# Designing an antibody Fv against a DUF5659 protein

The target is a DUF5659 domain-containing protein from Lachnospiraceae.

Target sequence (residues cited without a prefix): MVSSNITGKKYDPASVAYIANIKQSYLYLRNNANLLDILYTNTKSGSLVFVFEKNDQLKELYELWNRHELV

Starting Fv (heavy chain H: and light chain L:, each numbered sequentially): VH: EVQLVESGGGLVKPGGSLRLSCAASGFTFSDYSMNWVRQAPGKGLEWVGRIESKARGSPTDYAAPVKGRFTISRDDSKNTLYLQMNSLKSEDTAVYYCTTRIADEEEFRLSDYWGQGTLVTVSS VL: QSVLTQPPSVSGAPGQRVTISCTGSSSNMRPSSLVYWYQQLPGTAPKLIIYGNSNRPSGVPDRFSASKSGPSASLAITGLQAEDEADYYCQSSGKKNPKAYVFGTGTKVTVL

Computed backbone of the complex, before any changes:
Amino acid sequence: MVSSNITGKKYDPASVAYIANIKQSYLYLRNNANLLDILYTNTKSGSLVFVFEKNDQLKELYELWNRHELV
Amino acid sequence: EVQLVESGGGLVKPGGSLRLSCAASGFTFSDYSMNWVRQAPGKGLEWVGRIESKARGSPTDYAAPVKGRFTISRDDSKNTLYLQMNSLKSEDTAVYYCTTRIADEEEFRLSDYWGQGTLVTVSS
Amino acid sequence: QSVLTQPPSVSGAPGQRVTISCTGSSSNMRPSSLVYWYQQLPGTAPKLIIYGNSNRPSGVPDRFSASKSGPSASLAITGLQAEDEADYYCQSSGKKNPKAYVFGTGTKVTVL
Repeated sequence: MVSSNITGKKYDPASVAYIANIKQSYLYLRNNANLLDILYTNTKSGSLVFVFEKNDQLKELYELWNRHELV
Repeated sequence: EVQLVESGGGLVKPGGSLRLSCAASGFTFSDYSMNWVRQAPGKGLEWVGRIESKARGSPTDYAAPVKGRFTISRDDSKNTLYLQMNSLKSEDTAVYYCTTRIADEEEFRLSDYWGQGTLVTVSS
Repeated sequence: QSVLTQPPSVSGAPGQRVTISCTGSSSNMRPSSLVYWYQQLPGTAPKLIIYGNSNRPSGVPDRFSASKSGPSASLAITGLQAEDEADYYCQSSGKKNPKAYVFGTGTKVTVL
């Protein structure tokens, strides 16, 4: 279990989805996905990674995202 | 203007085969998943299956009643979706629609598009 | 049998409000599932009128509205007009197969 300094939530790092794509993360949030954390990666670009609870809702959003149907 | 036009419906005997086509225009066909939905006369809508976009490798998914008998394919160079139906049964009698959803990412809105449908009758 | 339950019919006079329920079991529709609504006018293909529980495509009048509470969804039509006489279907993804579309049983709206 880890605790997020961003959201204050606790989560198992092995049981979550890590999303680096900003548009995907925005659309997930727009559709009420449960955000657990935001991580800063030490890449050349300095990317953010959004951490979402893996649940049935996220599976549905993932399928819509892949079909270009998520808005 | 987006258009979808189904063709290839007709009368077929049980155990027979039929191939439906869906001609697409007015959008970048290869970017979108495509669905087949059927409607038996006087009945409700039933999802048949889907083929994903070219960029996703065009994987297919099927409803249980048709799995193993129906095959969805696409020819992106011809902007055409296909439904190959084998081992047809009387319960496959329906109007078959092709349909897709298209996102307007600038306004964050979704629209759908359907063809007019093509009738498949499976009867002795 | 994956299906969403709707009343077979509802009716109202012009100008009235009608509502259509759409209910799934926990095995068919989750509290978090996204629900879509379709209108099918007689002799035509279906048309999407609600997506993502409550959003309208362009061109759909705001007298069509929808909401979702847990495994139950509802479509409302206010200011009922003769042109609203149609069949209405809800649709969600399947719980067991999130790639599948699961349609409702359909509701015929009659304008008196």

All structures and binding outcomes here are computed predictions, and none has been measured experimentally.

## Contacts along the target's C-terminal stretch

The first mutant combines H:S33F and H:R56P, and the predicted consequence is weakened binding. H:Ser33 rests against the target's Arg67, and the larger phenylalanine reaches Asn66 as well. H:Arg56, however, lies against Asn66 and hydrogen-bonds to its backbone, whereas proline makes no lasting contact. That loss may outweigh the added surface, although the substitutions cannot be separated. The starting design remains the incumbent, the best so far.

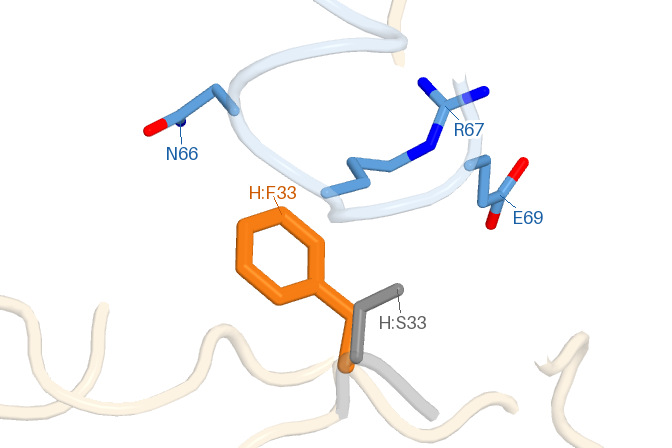
H:S33F near Asn66, Arg67 and Glu69, with the old side chain gray, the new one orange and target residues blue. Throughout, dashed lines are the polar contacts of just the one model drawn; only those that persist from model to model count as bonds in the text.

Following L:S93N, the binder is expected to bind about as tightly as the incumbent. Serine and asparagine are both small hydrogen-bond donors, and each touches and bonds to Glu60. H:Phe108 gains contact with Val71, but the substitution is not kept.

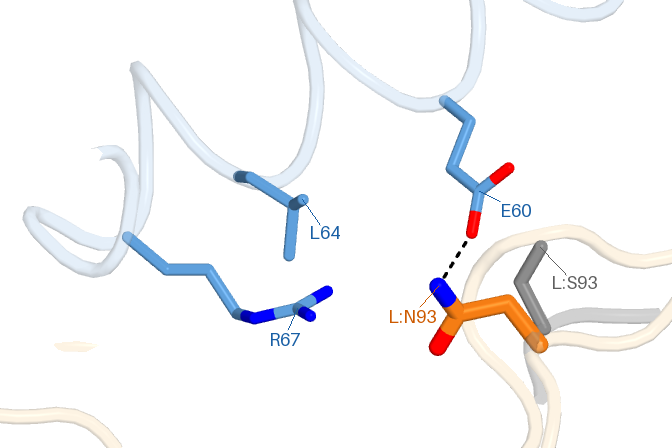
L:S93N beside Glu60, Leu64 and Arg67.

With H:R56S and H:L110R, predicted association deteriorates sharply. In the incumbent, H:Arg56 holds Asn66 and H:Leu110 leans on Glu69. The mutant cannot be placed reliably on the target, so its contacts offer no explanation, and we discard it.

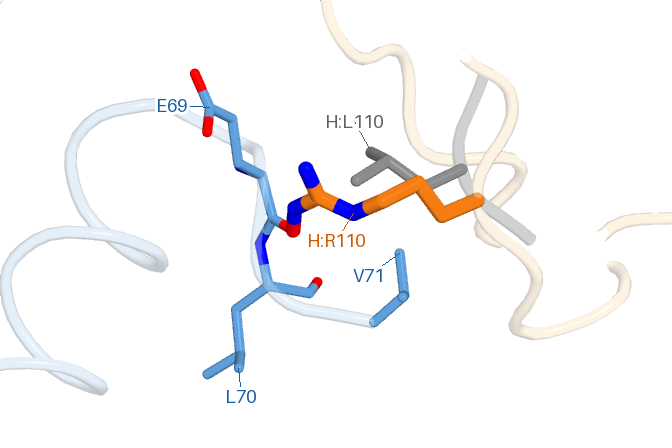
H:L110R near Glu69, Leu70 and Val71.

If you make H:S33I and L:Y51F, predicted binding goes down. The original serine meets Arg67, and the framework tyrosine meets Val71. Both substitutions remove a hydroxyl, but the modelled complex is again too uncertain to show whether that matters. Neither is kept.

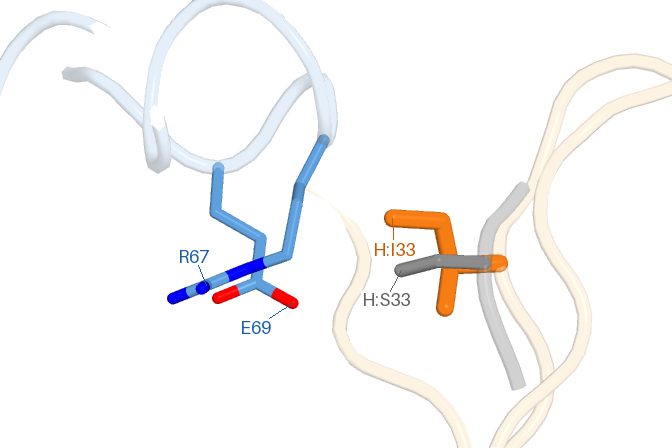
H:S33I near Arg67 and Glu69.

## The light chain at Glu60 and the neighboring CDR-H3

The H:R109Y, L:R30H mutant's predicted binding parallels the incumbent's. H:109 only grazes Val71 with either side chain. Histidine at L:30 keeps arginine's contact with Asp56 but gives up its salt bridge to Glu60, while L:Pro98 comes against Lys59 and Glu63. The bridge may be dispensable, or the new packing may compensate. The incumbent stays.

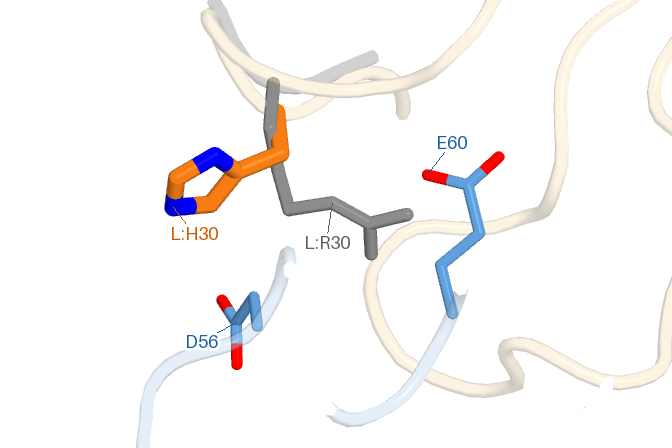
L:R30H beside Asp56 and Glu60.

Pairing L:S32D with L:S93N has the predicted consequence of strengthened binding. L:32 still touches Gln57, and L:93 still hydrogen-bonds to Glu60, so the contacts do not explain the gain. Since L:S93N alone was neutral, we infer that the aspartate contributes, by itself or together with the asparagine. This mutant becomes the incumbent.

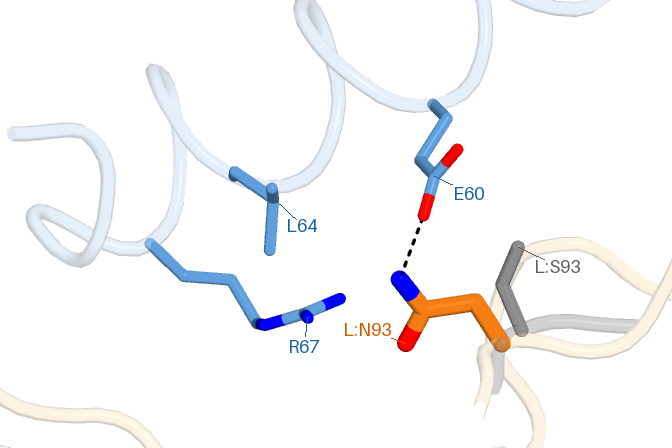
L:S93N, from the double mutant, beside Glu60, Leu64 and Arg67.

Following H:F108G and L:L34I, the binder is predicted to bind more tightly. H:Phe108 covers Tyr26, Leu27, Arg30 and Val71 and bonds to the target's Arg30 through its backbone; glycine merely brushes Arg30 and Val71. L:Ile34 retains leucine's packing and backbone hydrogen bond with Glu60. Meanwhile H:Ala103 reaches Glu69, and L:Pro98 reaches Lys59 and Glu60. Perhaps the loops settle better without the ring, but neither substitution is isolated. Both carry forward.

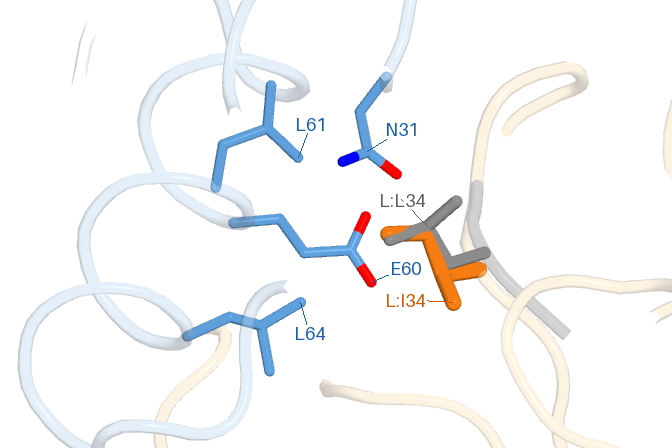
L:L34I among Asn31, Glu60, Leu61 and Leu64.

## Charge and packing at Glu69 and Glu60

With H:R101K, association seems to deteriorate in the model. Arginine forms a salt bridge with Glu69; lysine, despite the same charge, only touches it. Glu69 also loses H:Ala103 and its hydrogen bond from L:Tyr101, and the bridge between L:Lys99 and Glu63 breaks. The reach and flat guanidinium group of arginine probably help organize this region, so it stays.

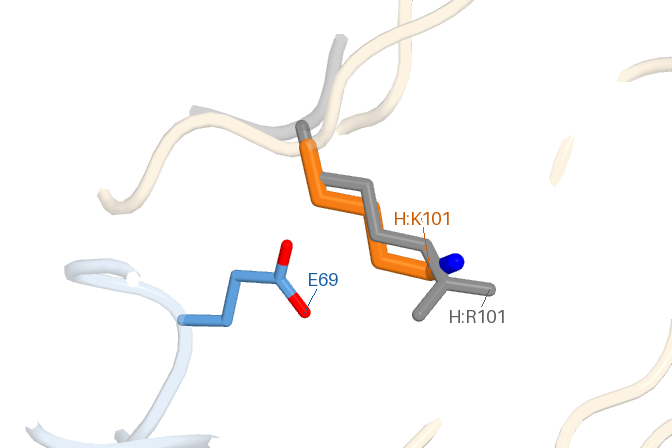
H:R101K beside Glu69.

If you make H:D31Y and H:R101H, predicted binding falls steeply. H:31 stays peripheral, skimming His68 and, as tyrosine, Arg67. The shorter, mostly neutral histidine touches Glu69 without a salt bridge, and the same L:Lys99 and L:Tyr101 bonds disappear, although H:Ser33 gains a hydrogen bond to Glu69. The resemblance to the lysine mutant suggests that losing arginine is part of the cost. The incumbent holds.

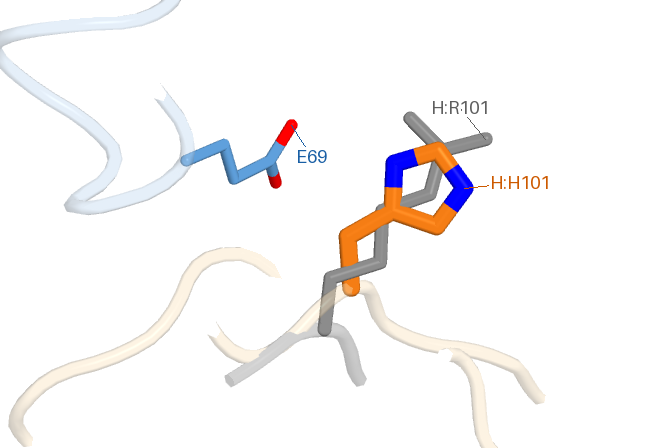
H:R101H beside Glu69.

The H:Y32N, L:R30D mutant is predicted to underperform the incumbent by a wide margin. H:32 loses its faint contact with His68. L:Arg30 lies along Asp56 and Gln57 and pairs with Glu60, whereas aspartate puts a negative charge near Asp56. The recently gained H:Ala103 and L:Pro98 contacts vanish too. Since histidine was tolerated at L:30, repulsion is a likelier explanation than the missing bridge alone. We keep neither substitution.

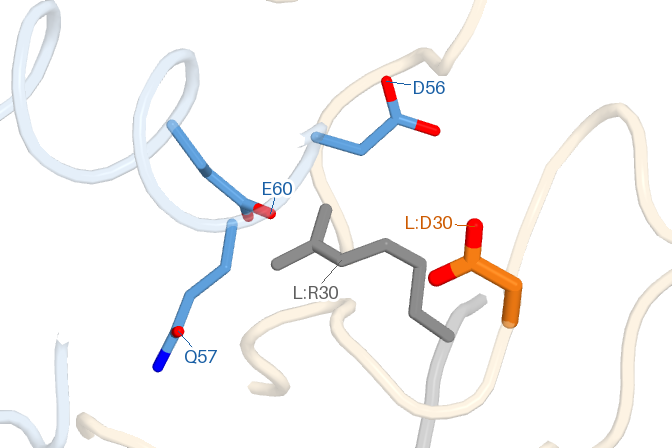
L:R30D near Asp56, Gln57 and Glu60.

For H:L110F with L:Y36T, the computed consequence is greatly weakened binding. H:Leu110 fits against Glu69 and Val71, but phenylalanine scarcely reaches either, and threonine loses the light touch of L:Tyr36 on Leu64. The binder shifts, breaking the H:Ala103 contact with Glu69 and the L:Lys99 bridge to Glu63. Either the rigid ring or the space left by tyrosine could be responsible, and both substitutions are dropped.

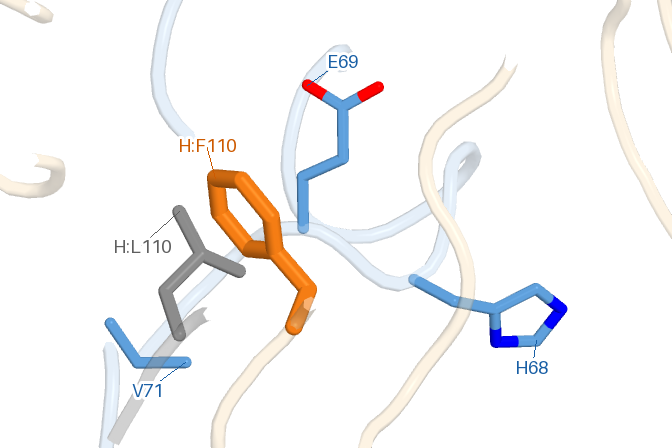
H:L110F near His68, Glu69 and Val71.

## Around Gln57, Glu63 and Arg67

Following the reversions L:D32S and L:N93S, the binder is expected to bind less tightly. In this incumbent, L:Asn93 hydrogen-bonds to both Glu60 and Arg67, while the shorter serine reaches only Glu60. L:Ser32 adds a bond to the Gln57 backbone and H:Gly108 bonds to the target's Arg30, but H:Ala103 lets go of Glu69, and L:Pro98 of Lys59 and Glu60. The result agrees with the pair's earlier benefit, so aspartate and asparagine remain.

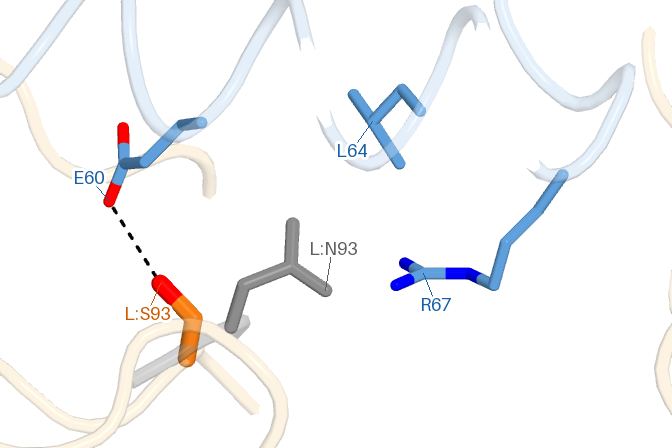
L:N93S beside Glu60, Leu64 and Arg67.

With H:E52Y, predicted association improves. Glutamate sits close to the like-charged Glu63. Tyrosine instead hydrogen-bonds to Glu63 and nestles against it, Asn66 and Arg67. H:Arg50 now forms a salt bridge with Glu63, the H:Asp31 backbone bonds to His68, and H:Ser33 bonds to the Arg67 backbone. This single substitution apparently trades repulsion for a well-fitting polar ring, and it gives the new incumbent.

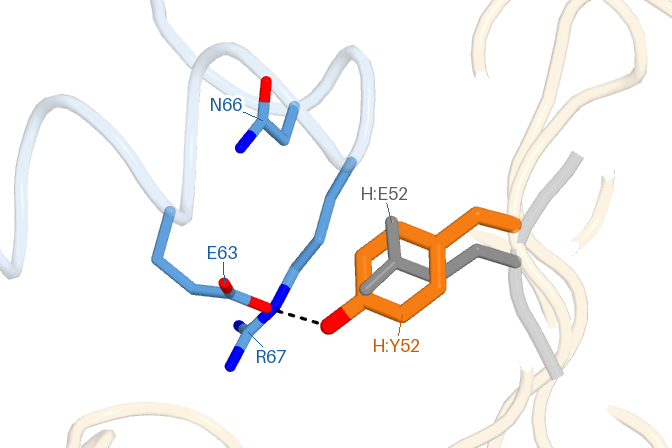
H:E52Y against Glu63, Asn66 and Arg67.

If you make H:S33D and L:I34S, predicted binding drops markedly. Aspartate exchanges serine's bond to the Arg67 backbone for one to His68. L:Ser34 keeps the backbone bond to Glu60 but replaces isoleucine's packing with further hydrogen bonding. H:Arg56 gains a bond to the Asn66 backbone, yet Glu63 loses its H:Arg50 bridge and H:Tyr52 packing, and H:Asp31 loses its bond to His68. The new polar contacts seem a poor exchange for that network, and the incumbent stands.

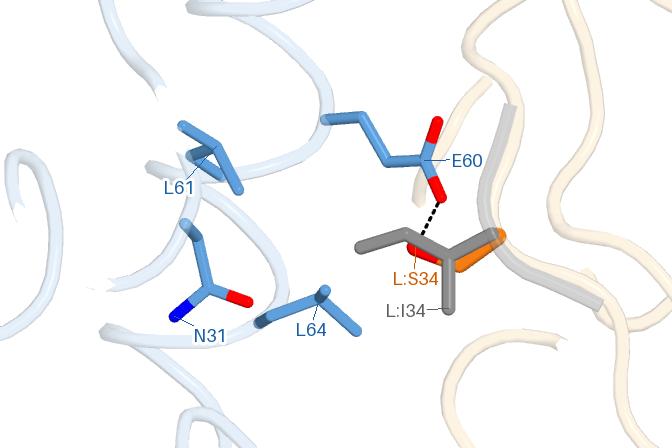
L:I34S among Asn31, Glu60, Leu61 and Leu64.

The H:R56D, L:D32S mutant underperforms the incumbent in predicted binding. H:Arg56 touches and hydrogen-bonds to Asn66, whereas aspartate bonds to His68 instead. H:Asp31 and H:Tyr32 release His68, and H:Ser33 loses its bond to Arg67. L:32 touches Gln57 either way, so the visible disruption is on the heavy chain, though the light-chain reversion may also contribute. Neither is kept.

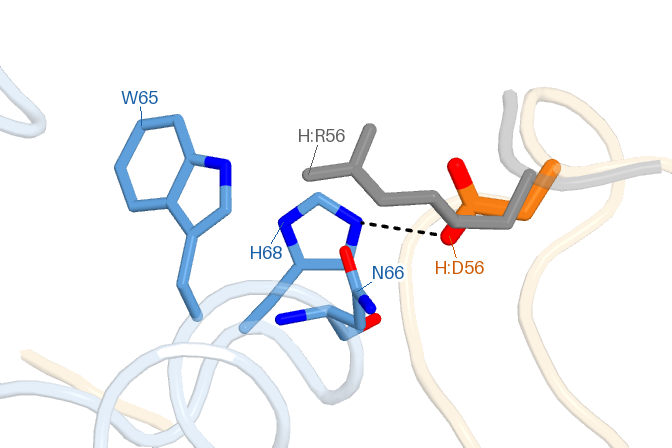
H:R56D near Trp65, Asn66 and His68.

## The whole interface

The best design carries H:E52Y, H:F108G, L:S32D, L:L34I and L:S93N. Its interface is modelled with confidence, and it is predicted to bind far better than the starting Fv.

Final sequence: VH: EVQLVESGGGLVKPGGSLRLSCAASGFTFSDYSMNWVRQAPGKGLEWVGRIYSKARGSPTDYAAPVKGRFTISRDDSKNTLYLQMNSLKSEDTAVYYCTTRIADEEEGRLSDYWGQGTLVTVSS VL: QSVLTQPPSVSGAPGQRVTISCTGSSSNMRPDSIVYWYQQLPGTAPKLIIYGNSNRPSGVPDRFSASKSGPSASLAITGLQAEDEADYYCQSNGKKNPKAYVFGTGTKVTVL

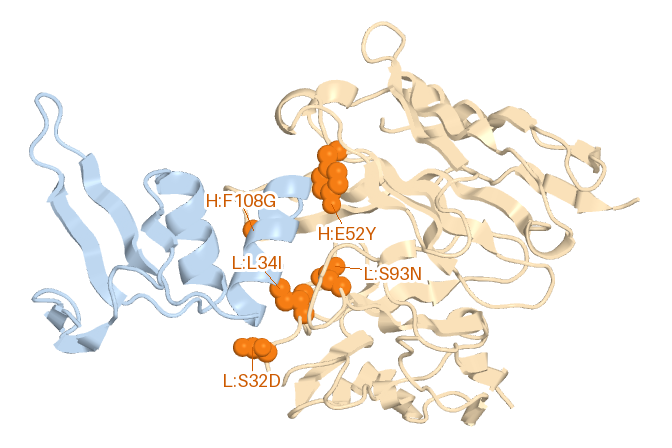
The final complex, with the target pale blue, the binder pale orange and side chains differing from the start as orange spheres.

The predictions favor a binder centered on the target's stretch from Glu60 to Val71. Single substitutions give the clearest guidance: arginine at H:101 to pair with Glu69, and tyrosine at H:52 to meet Glu63, Asn66 and Arg67. Lysine is an inadequate stand-in at the former, and glutamate is disfavored at the latter.

The remaining preferences rest on combined substitutions and are less certain. At Glu60, the models favor hydrophobic isoleucine at L:34, asparagine as a donor at L:93, and arginine at L:30, where histidine also seems tolerated. Aspartate at L:32 accompanies them beside Gln57. On the heavy chain, they favor small, polar serine at H:33 for Arg67, long arginine at H:56 for Asn66, and aliphatic leucine at H:110 for Glu69 and Val71. Glycine suffices at H:108.

The predictions argue against acidic side chains at L:30 or H:56, bulk or charge at H:33 or H:110, and new hydrogen bonds gained at the expense of the networks around Glu63 and Glu69.